The target is TATA-box-binding protein C from Halobacteria.

Target sequence: MVEIVNIVASGHVGRELDLVALQSDLDAHERVYEPERFPGLQLRFEEGSAVLILYSSGSYSIMGAKSEEELENIYIALSEAVGDLGVDIIDTGKRPEVQNLICRADIRREVDLSALSVGLGLENVEYEPEQSPFLFYWPEELDCLITIPSNGAVSITGIETMGEAEQAFAHLQNRIEELFQQE

Starting minibinder sequence: DFIEKLLEKAKSPKQAYQAVFAVLLYVTDEEIKENAEYILEKLKELEDKDEDREKIEMAKEIIKKYL

Folding the sequences together gives this model.
């Protein structure tokens, strides 16, 4: 079964914003604004929630959400918080659009990564066990990166839909069955 | 260093973008900080060659938080 671990989304509120004023006045659980280090205002509306990064241009990113419902709730929270300060973004804002999913899946078996790297094709993988316990695999057939530890708990990055994540996992399972079933 | 080898293996800006998210998922914040300038330079090197500019800019902004 493929699970979403993280959603990265973006949008914009449709107007320029005074981040210094918002850092001072905006009601959020956490507010971080250090423009000498990072130009965005970082917001969390609940402890442990995804972070929303807001730029003075009105562009924003949301990182760490687990569902589209969570994305929508964070946008609503932003809209309410700025609305309490007299800033209305209901008519000007664009709601979050998913830009990247990070998913995980479990092969439910131990995998010999050295053998797998040869079988998948050395030009398609990066595997240096002296430096990392992970095999990194870019399938020629798919537009994603699959990160594979020997315990079989893989991750899939660079996809935008659950369908793409499921295709990537099925591809890997088929390649593993082909490579190790013919011994 | 596997971060350097992973990013050198990426054949396109999109593969580099995908690799950045794997790095963020599995690598400590200190190790990301030590490699942040390299990662940013690699992303910049690939930016001019691809249609995925928006995704590359997002990756760069994330890594800049570690500078």
């Amino acid at each position: 079964m493929v699970e979403i671990v993280n959603i990265v989304a973006s949008g914009h509120v449709g107007r320029e914003l005074d981040l210094v004023a918002l850092q001072s006045d905006l009601d959020a659980h956490e507010r971080v604004y250090e423009p000498e280090r990072f130009p965005g205002l970082q917001l969390r509306f609940e402890e442990g929630s995804a972070v929303l990064i807001l730029y003075s241009s009105g562009s924003y990113s949301i990182m760490g959400a687990k569902s589209e419902e969570e994305l929508e709730n964070i946008y609503i929270a932003l809209s309410e918080a700025v609305g309490d300060l007299g800033v209305d973004i209901i008519d000007t804002g664009k709601r979050p659009e998913v830009q990247n999913l990070i998913c995980r899946a479990d092969i439910r078996r131990e995998v010999d990564l050295s053998a797998l790297s040869v079988g998948l094709g050395l030009e398609n993988v990066e595997y240096e066990p002296e430096q990392s316990p992970f095999l990194f695999y870019w399938p020629e057939e798919l537009d994603c990166l699959i990160t594979i530890p020997s315990n079989g708990a893989v991750s899939i990055t660079g996809i935008e839909t659950m369908g793409e994540a499921e295709q990537a996992f099925a591809h890997l399972q088929n390649r593993i069955e082909e490579l190790f079933q013919q011994e | 260093d596997f971060i350097e080898k992973l990013l050198e293996k990426a054949k396109s800006p999109k593969q580099a973008y995908q690799a950045v998210f794997a790095v963020l998922l599995y690598v400590t914040d200190e190790e990301i900080k030590e490699n942040a300038e390299y990662i940013l330079e690699k992303l910049k090197e690939l930016e001019d060659k691809d249609e995925d500019r928006e995704k590359i800019e997002m990756a760069k902004e994330i890594i800049k938080k570690y500078l």

All structures and effects described here are model-based predictions, and none has been tested experimentally.

Determine whether predicted binding rises after F2Y and Q15R are made in the parent sequence (the best binder so far, here the starting one).

Result: No, it falls. In the binder's first helix, Y2 keeps the backbone hydrogen bond to target Q131 but loses the contact F2 makes with target F136. R15, in the second helix, touches target W138 as Q15 does. The lost aromatic contact may matter, though the substitutions are not tested separately.

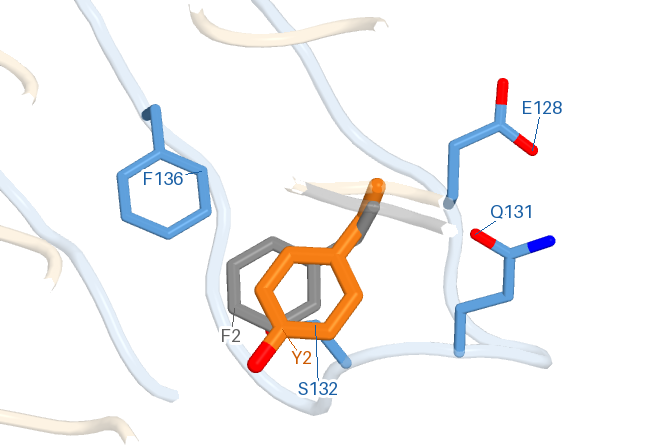
F2Y near target Q131, S132 and F136, with the old side chain gray, the new one orange and target residues blue. Dashes in these pictures mark polar contacts in a single prediction; the discussion ignores those that don't recur across predictions.

Is predicted binding impaired by L6V and Y26F?

Result: Yes, severely. The variant cannot be placed reliably on the target. In the parent, binder L6 rests against target E126, F136 and W138, while binder Y26 meets target F134 and T147 and hydrogen-bonds to S155. Valine shortens one side chain and phenylalanine removes the other's hydroxyl, but either or both could be responsible.

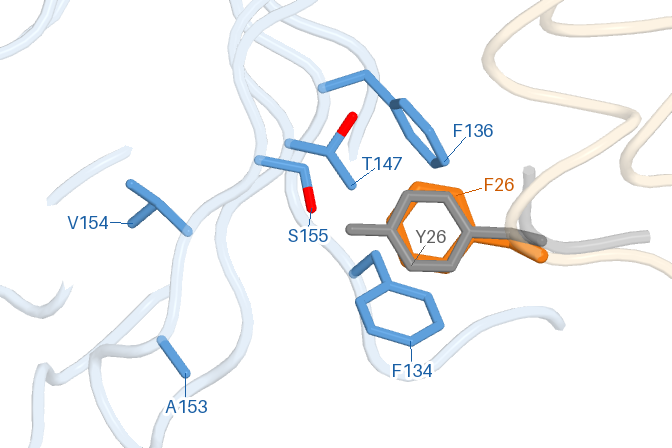
Y26F near target F134, T147 and S155.

Does the A22L, I62L, K65M variant show enhanced predicted affinity over the parent sequence?

Result: No, diminished. Binder L22 adds target L145 to its F136 contact. In the fourth helix, L62 still meets target M63, and M65 settles against target F38, Q42 and I53. However, the first helix loses hydrogen bonds to the target from F2 and K9, along with L6's contact with target E126. These distant losses may outweigh the added packing.

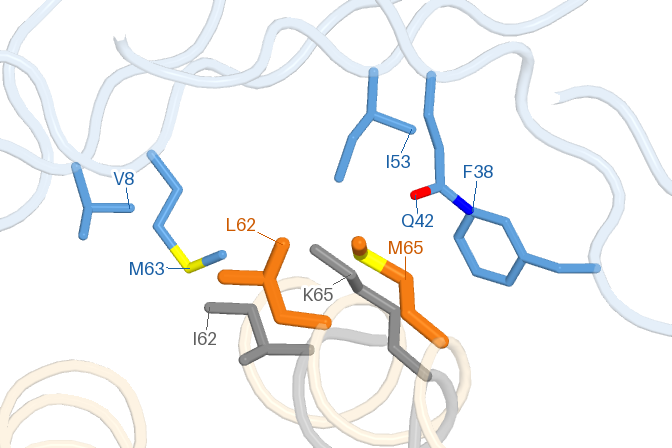
K65M and I62L near target F38, Q42, I53 and M63.

Describe how the K55L variant is expected to bind compared with the parent sequence.

Result: It is expected to bind more weakly. Binder K55, in the fourth helix, forms a salt bridge with target E160 and a hydrogen bond to the backbone of target Q99. Leucine trades these for contact with target V8 and N100. The site appears to prefer a long, positively charged donor to a hydrophobe.

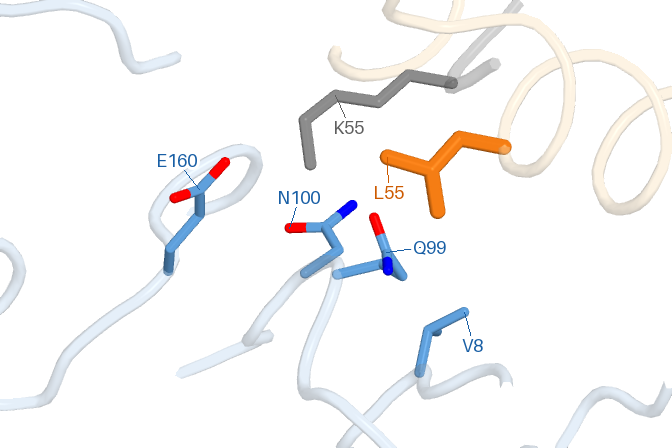
K55L near target V8, Q99, N100 and E160.

How does the Y17V, Y26I, E61K variant fare in the predictions against the parent sequence?

Result: It fares better and becomes the parent. Binder V17 gives up tyrosine's contact with target N100. Binder I26 loses target T147 and the S155 hydrogen bond but lies against target F134 and F136, a hydrophobic setting that suits isoleucine. Binder K61 rests on target Y55, which glutamate only grazes. No single substitution can be credited, but the hydroxyl at position 26 is evidently dispensable in this combination.

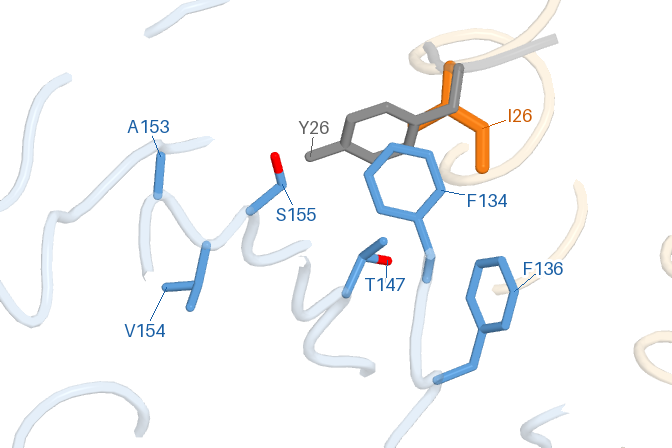
Y26I near target F134, F136, T147 and S155.

True or false: relative to the parent sequence, L25Y is predicted to favor binding.

Result: True, and it is carried forward. Binder L25, in the second helix, touches only target I102, whereas tyrosine also reaches V5 and N6 on a target strand. Binder Q18 loses hydrogen bonds involving backbone atoms to target D143 and T157. A ring with a polar tip may suit this partly polar patch better than leucine does.

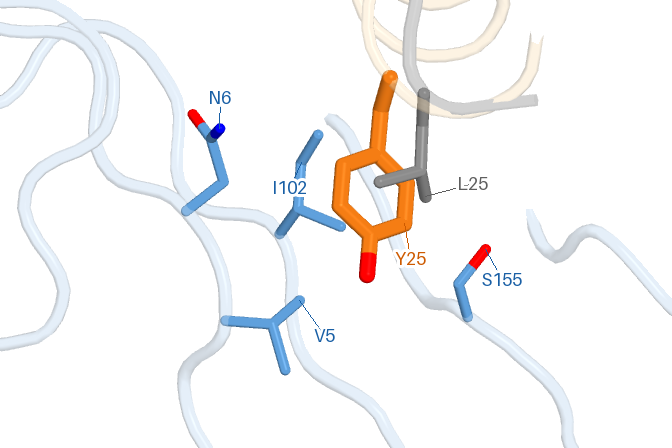
L25Y near target V5, N6 and I102.

Determine whether predicted binding rises after K11R and K55A.

Result: No, it falls. In the binder loop after the first helix, K11 hydrogen-bonds to the backbone of target E123, which R11 only brushes. A55 loses the links to target Q99 and E160 and makes no lasting contact. Binder K9 and Q18 gain hydrogen bonds, apparently too little to compensate. Removing K55 is a plausible cause, given K55L, although R11 may contribute.

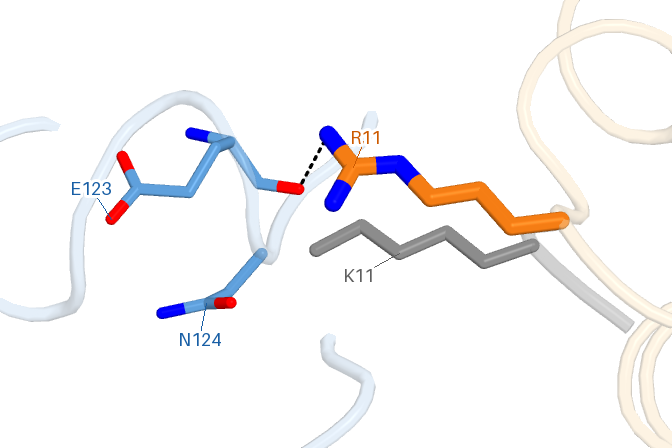
K11R near target E123 and N124.

Is predicted binding impaired by K65M alone?

Result: No, it is roughly preserved, and the parent is retained. Near the binder's C terminus, K65 touches target F38 and Q42 and makes a backbone hydrogen bond with target R37. Methionine keeps F38 and exchanges the others for target I53. Polar and hydrophobic contacts seem to trade about evenly here.

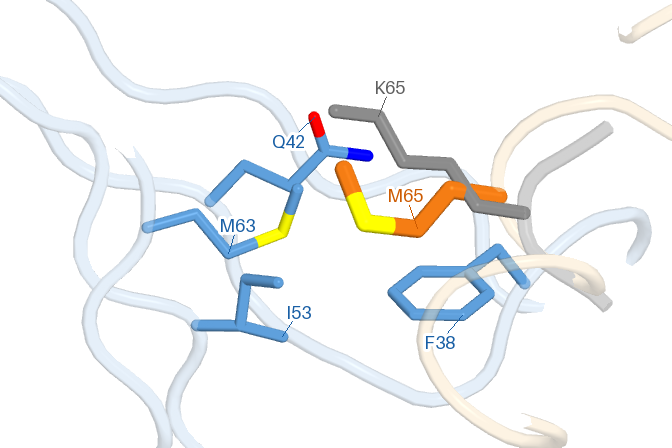
K65M near target F38, Q42 and I53.

Does the K11P, F21M variant show enhanced predicted affinity over the parent sequence?

Result: No, greatly diminished. Binder P11 touches target W138 but cannot donate a hydrogen bond to target E123, and binder Q18 loses its hydrogen bond to W138. M21, in the second helix, meets target V8 and N100 as phenylalanine does. Proline may distort the loop, or flexible methionine may fill the site less well than a ring.

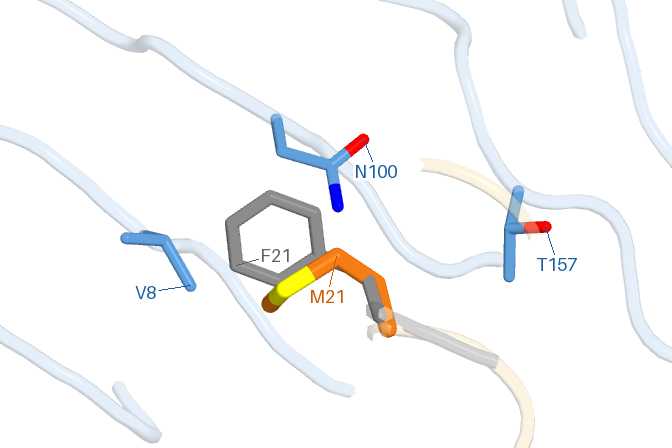
F21M near target V8, N100 and T157.

Describe how the Q18Y variant is expected to bind compared with the parent sequence.

Result: It is expected to bind more weakly. Binder Q18, in the second helix, hydrogen-bonds to target W138 and D143. Tyrosine lies against target D143, C144 and G158 but makes neither bond, though binder Q15 gains a backbone hydrogen bond with W138. Glutamine's amide, both donor and acceptor, probably fits these partners better than a bulky ring.

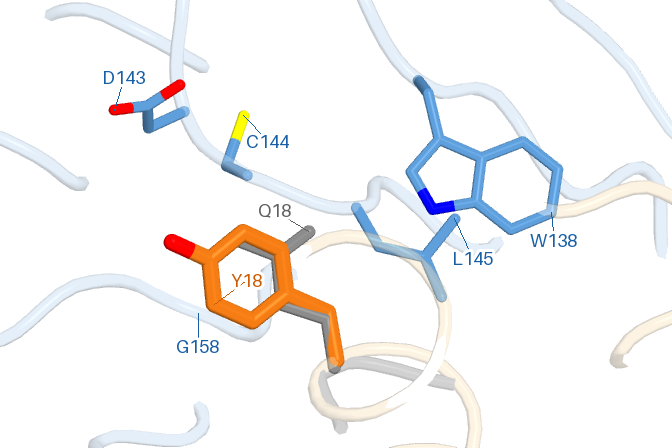
Q18Y near target W138, D143, C144 and G158.

Briefly, how does the A19Y, F21V variant fare in the predictions against the parent sequence?

Result: It fares far worse, and no dependable bound arrangement emerges. In the parent, binder A19 sits at the fringe of target W138 and L145, while binder F21 covers target V8 and N100. Tyrosine may crowd the first site and valine may underfill the second, but their effects cannot be separated.

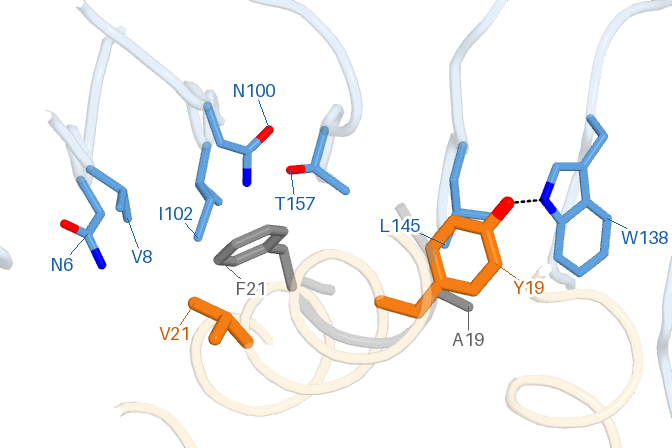
F21V and A19Y near target V8, N100, W138 and L145.

True or false: relative to the parent sequence, Y25I with K61P is predicted to favor binding.

Result: False; the pair is predicted to disfavor it. Binder I25 keeps target I102 but loses V5 and N6, returning to the limited contact of leucine. At binder position 61, proline touches target F38 in place of Y55. Proline also lacks the backbone NH that supports a helix, so either substitution could be costly.

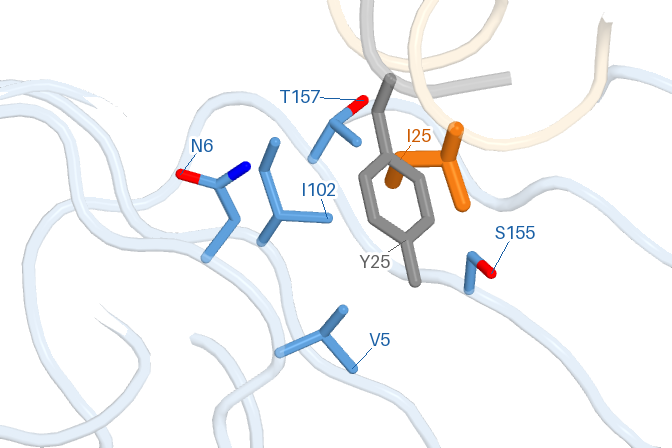
Y25I near target V5, N6 and I102.

Determine whether predicted binding rises after Y25N.

Result: No, it stays about flat, so Y25 remains. Binder N25 also loses target V5 and N6 and keeps I102, but it adds a hydrogen bond to target S155. Binder Q18 regains its backbone-mediated bonds with target D143 and T157. These polar gains plausibly offset the lost ring, so position 25 need not be large.

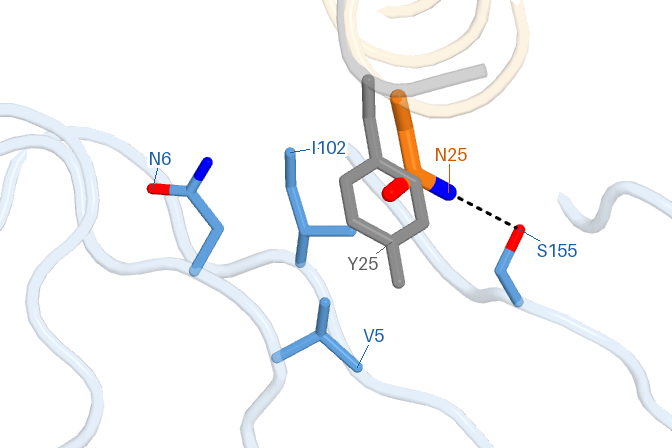
Y25N near target V5, N6, I102 and S155.

Is predicted binding impaired by F2L, A19I and K61S?

Result: Yes, severely. Binder L2 keeps target S132 and F136 but loses Q131. Binder I19 presses against target W138, and binder S61 hydrogen-bonds to target Y55. Meanwhile binder L6 loses W138, and D1 and K9 lose hydrogen bonds to target Q131 and L122, despite some gains elsewhere. The larger residue at 19 may displace the first helix, although no variant isolates it.

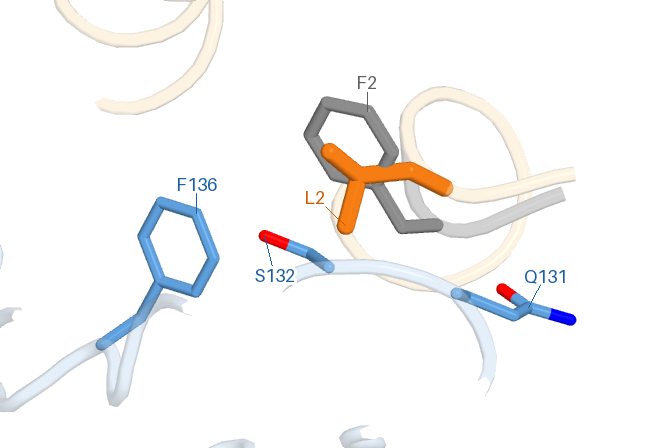
F2L near target Q131, S132 and F136.

Does the A22L, M58V variant show enhanced predicted affinity over the parent sequence?

Result: Yes, enhanced, and both substitutions are kept. Binder A22 touches only target T157, whereas leucine also reaches F136, L145 and T147, plausibly filling a largely hydrophobic space. Binder V58 loses target V8 but keeps Q99, and nearby binder E54 gains hydrogen bonds to target S10 and Q99. A22L also appears in an earlier, poorer variant, so its value may depend on the accompanying residues.

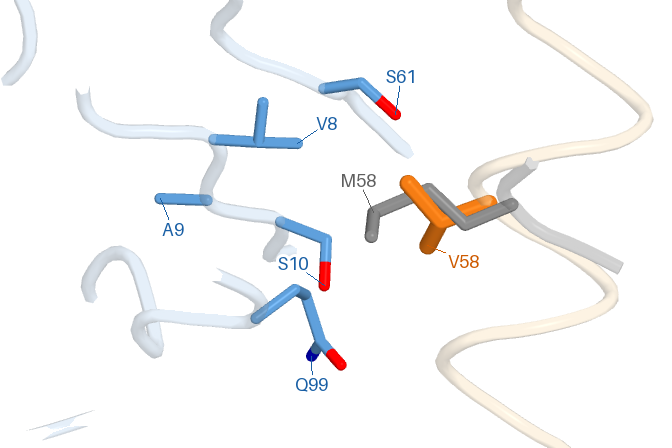
M58V near target V8, S10 and Q99.

This last variant is the best overall. It carries Y17V, A22L, L25Y, Y26I, M58V and E61K and is predicted to bind far better than the starting design, with a confidently modelled interface.

Final sequence: DFIEKLLEKAKSPKQAVQAVFLVLYIVTDEEIKENAEYILEKLKELEDKDEDREKIEVAKKIIKKYL

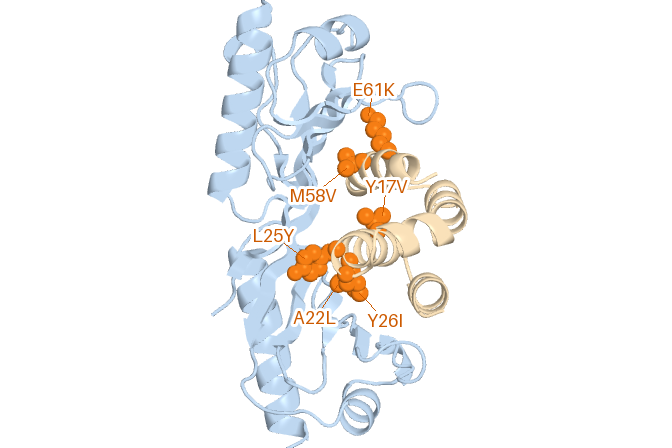
The final complex, with the target pale blue, the binder pale orange and side chains that differ from the start as orange spheres.

The predictions favor hydrophobic coverage of the target's strands, supported by specific polar links. Binder F2 and L6 cover target F136, and L6 also meets W138. In the second helix, the best design places an aromatic ring at 21 over target V8 and N100, leucine at 22 against F136 and L145, and isoleucine at 26. Near target I102, position 25 does best with tyrosine or hydrogen-bonding asparagine.

The clearest polar preferences are binder Q18, for target W138 and D143, and binder K55, for target Q99 and E160. Binder K11 supplies a further link to the backbone of target E123, while position 65 accepts lysine or methionine.

The predictions disfavor tyrosine at 18 and leucine at 55, where packing replaces polar bonds. On the less certain evidence of combined substitutions, they also argue against enlarging A19, replacing F2 or F21, shortening L6, and placing proline at 11 or 61.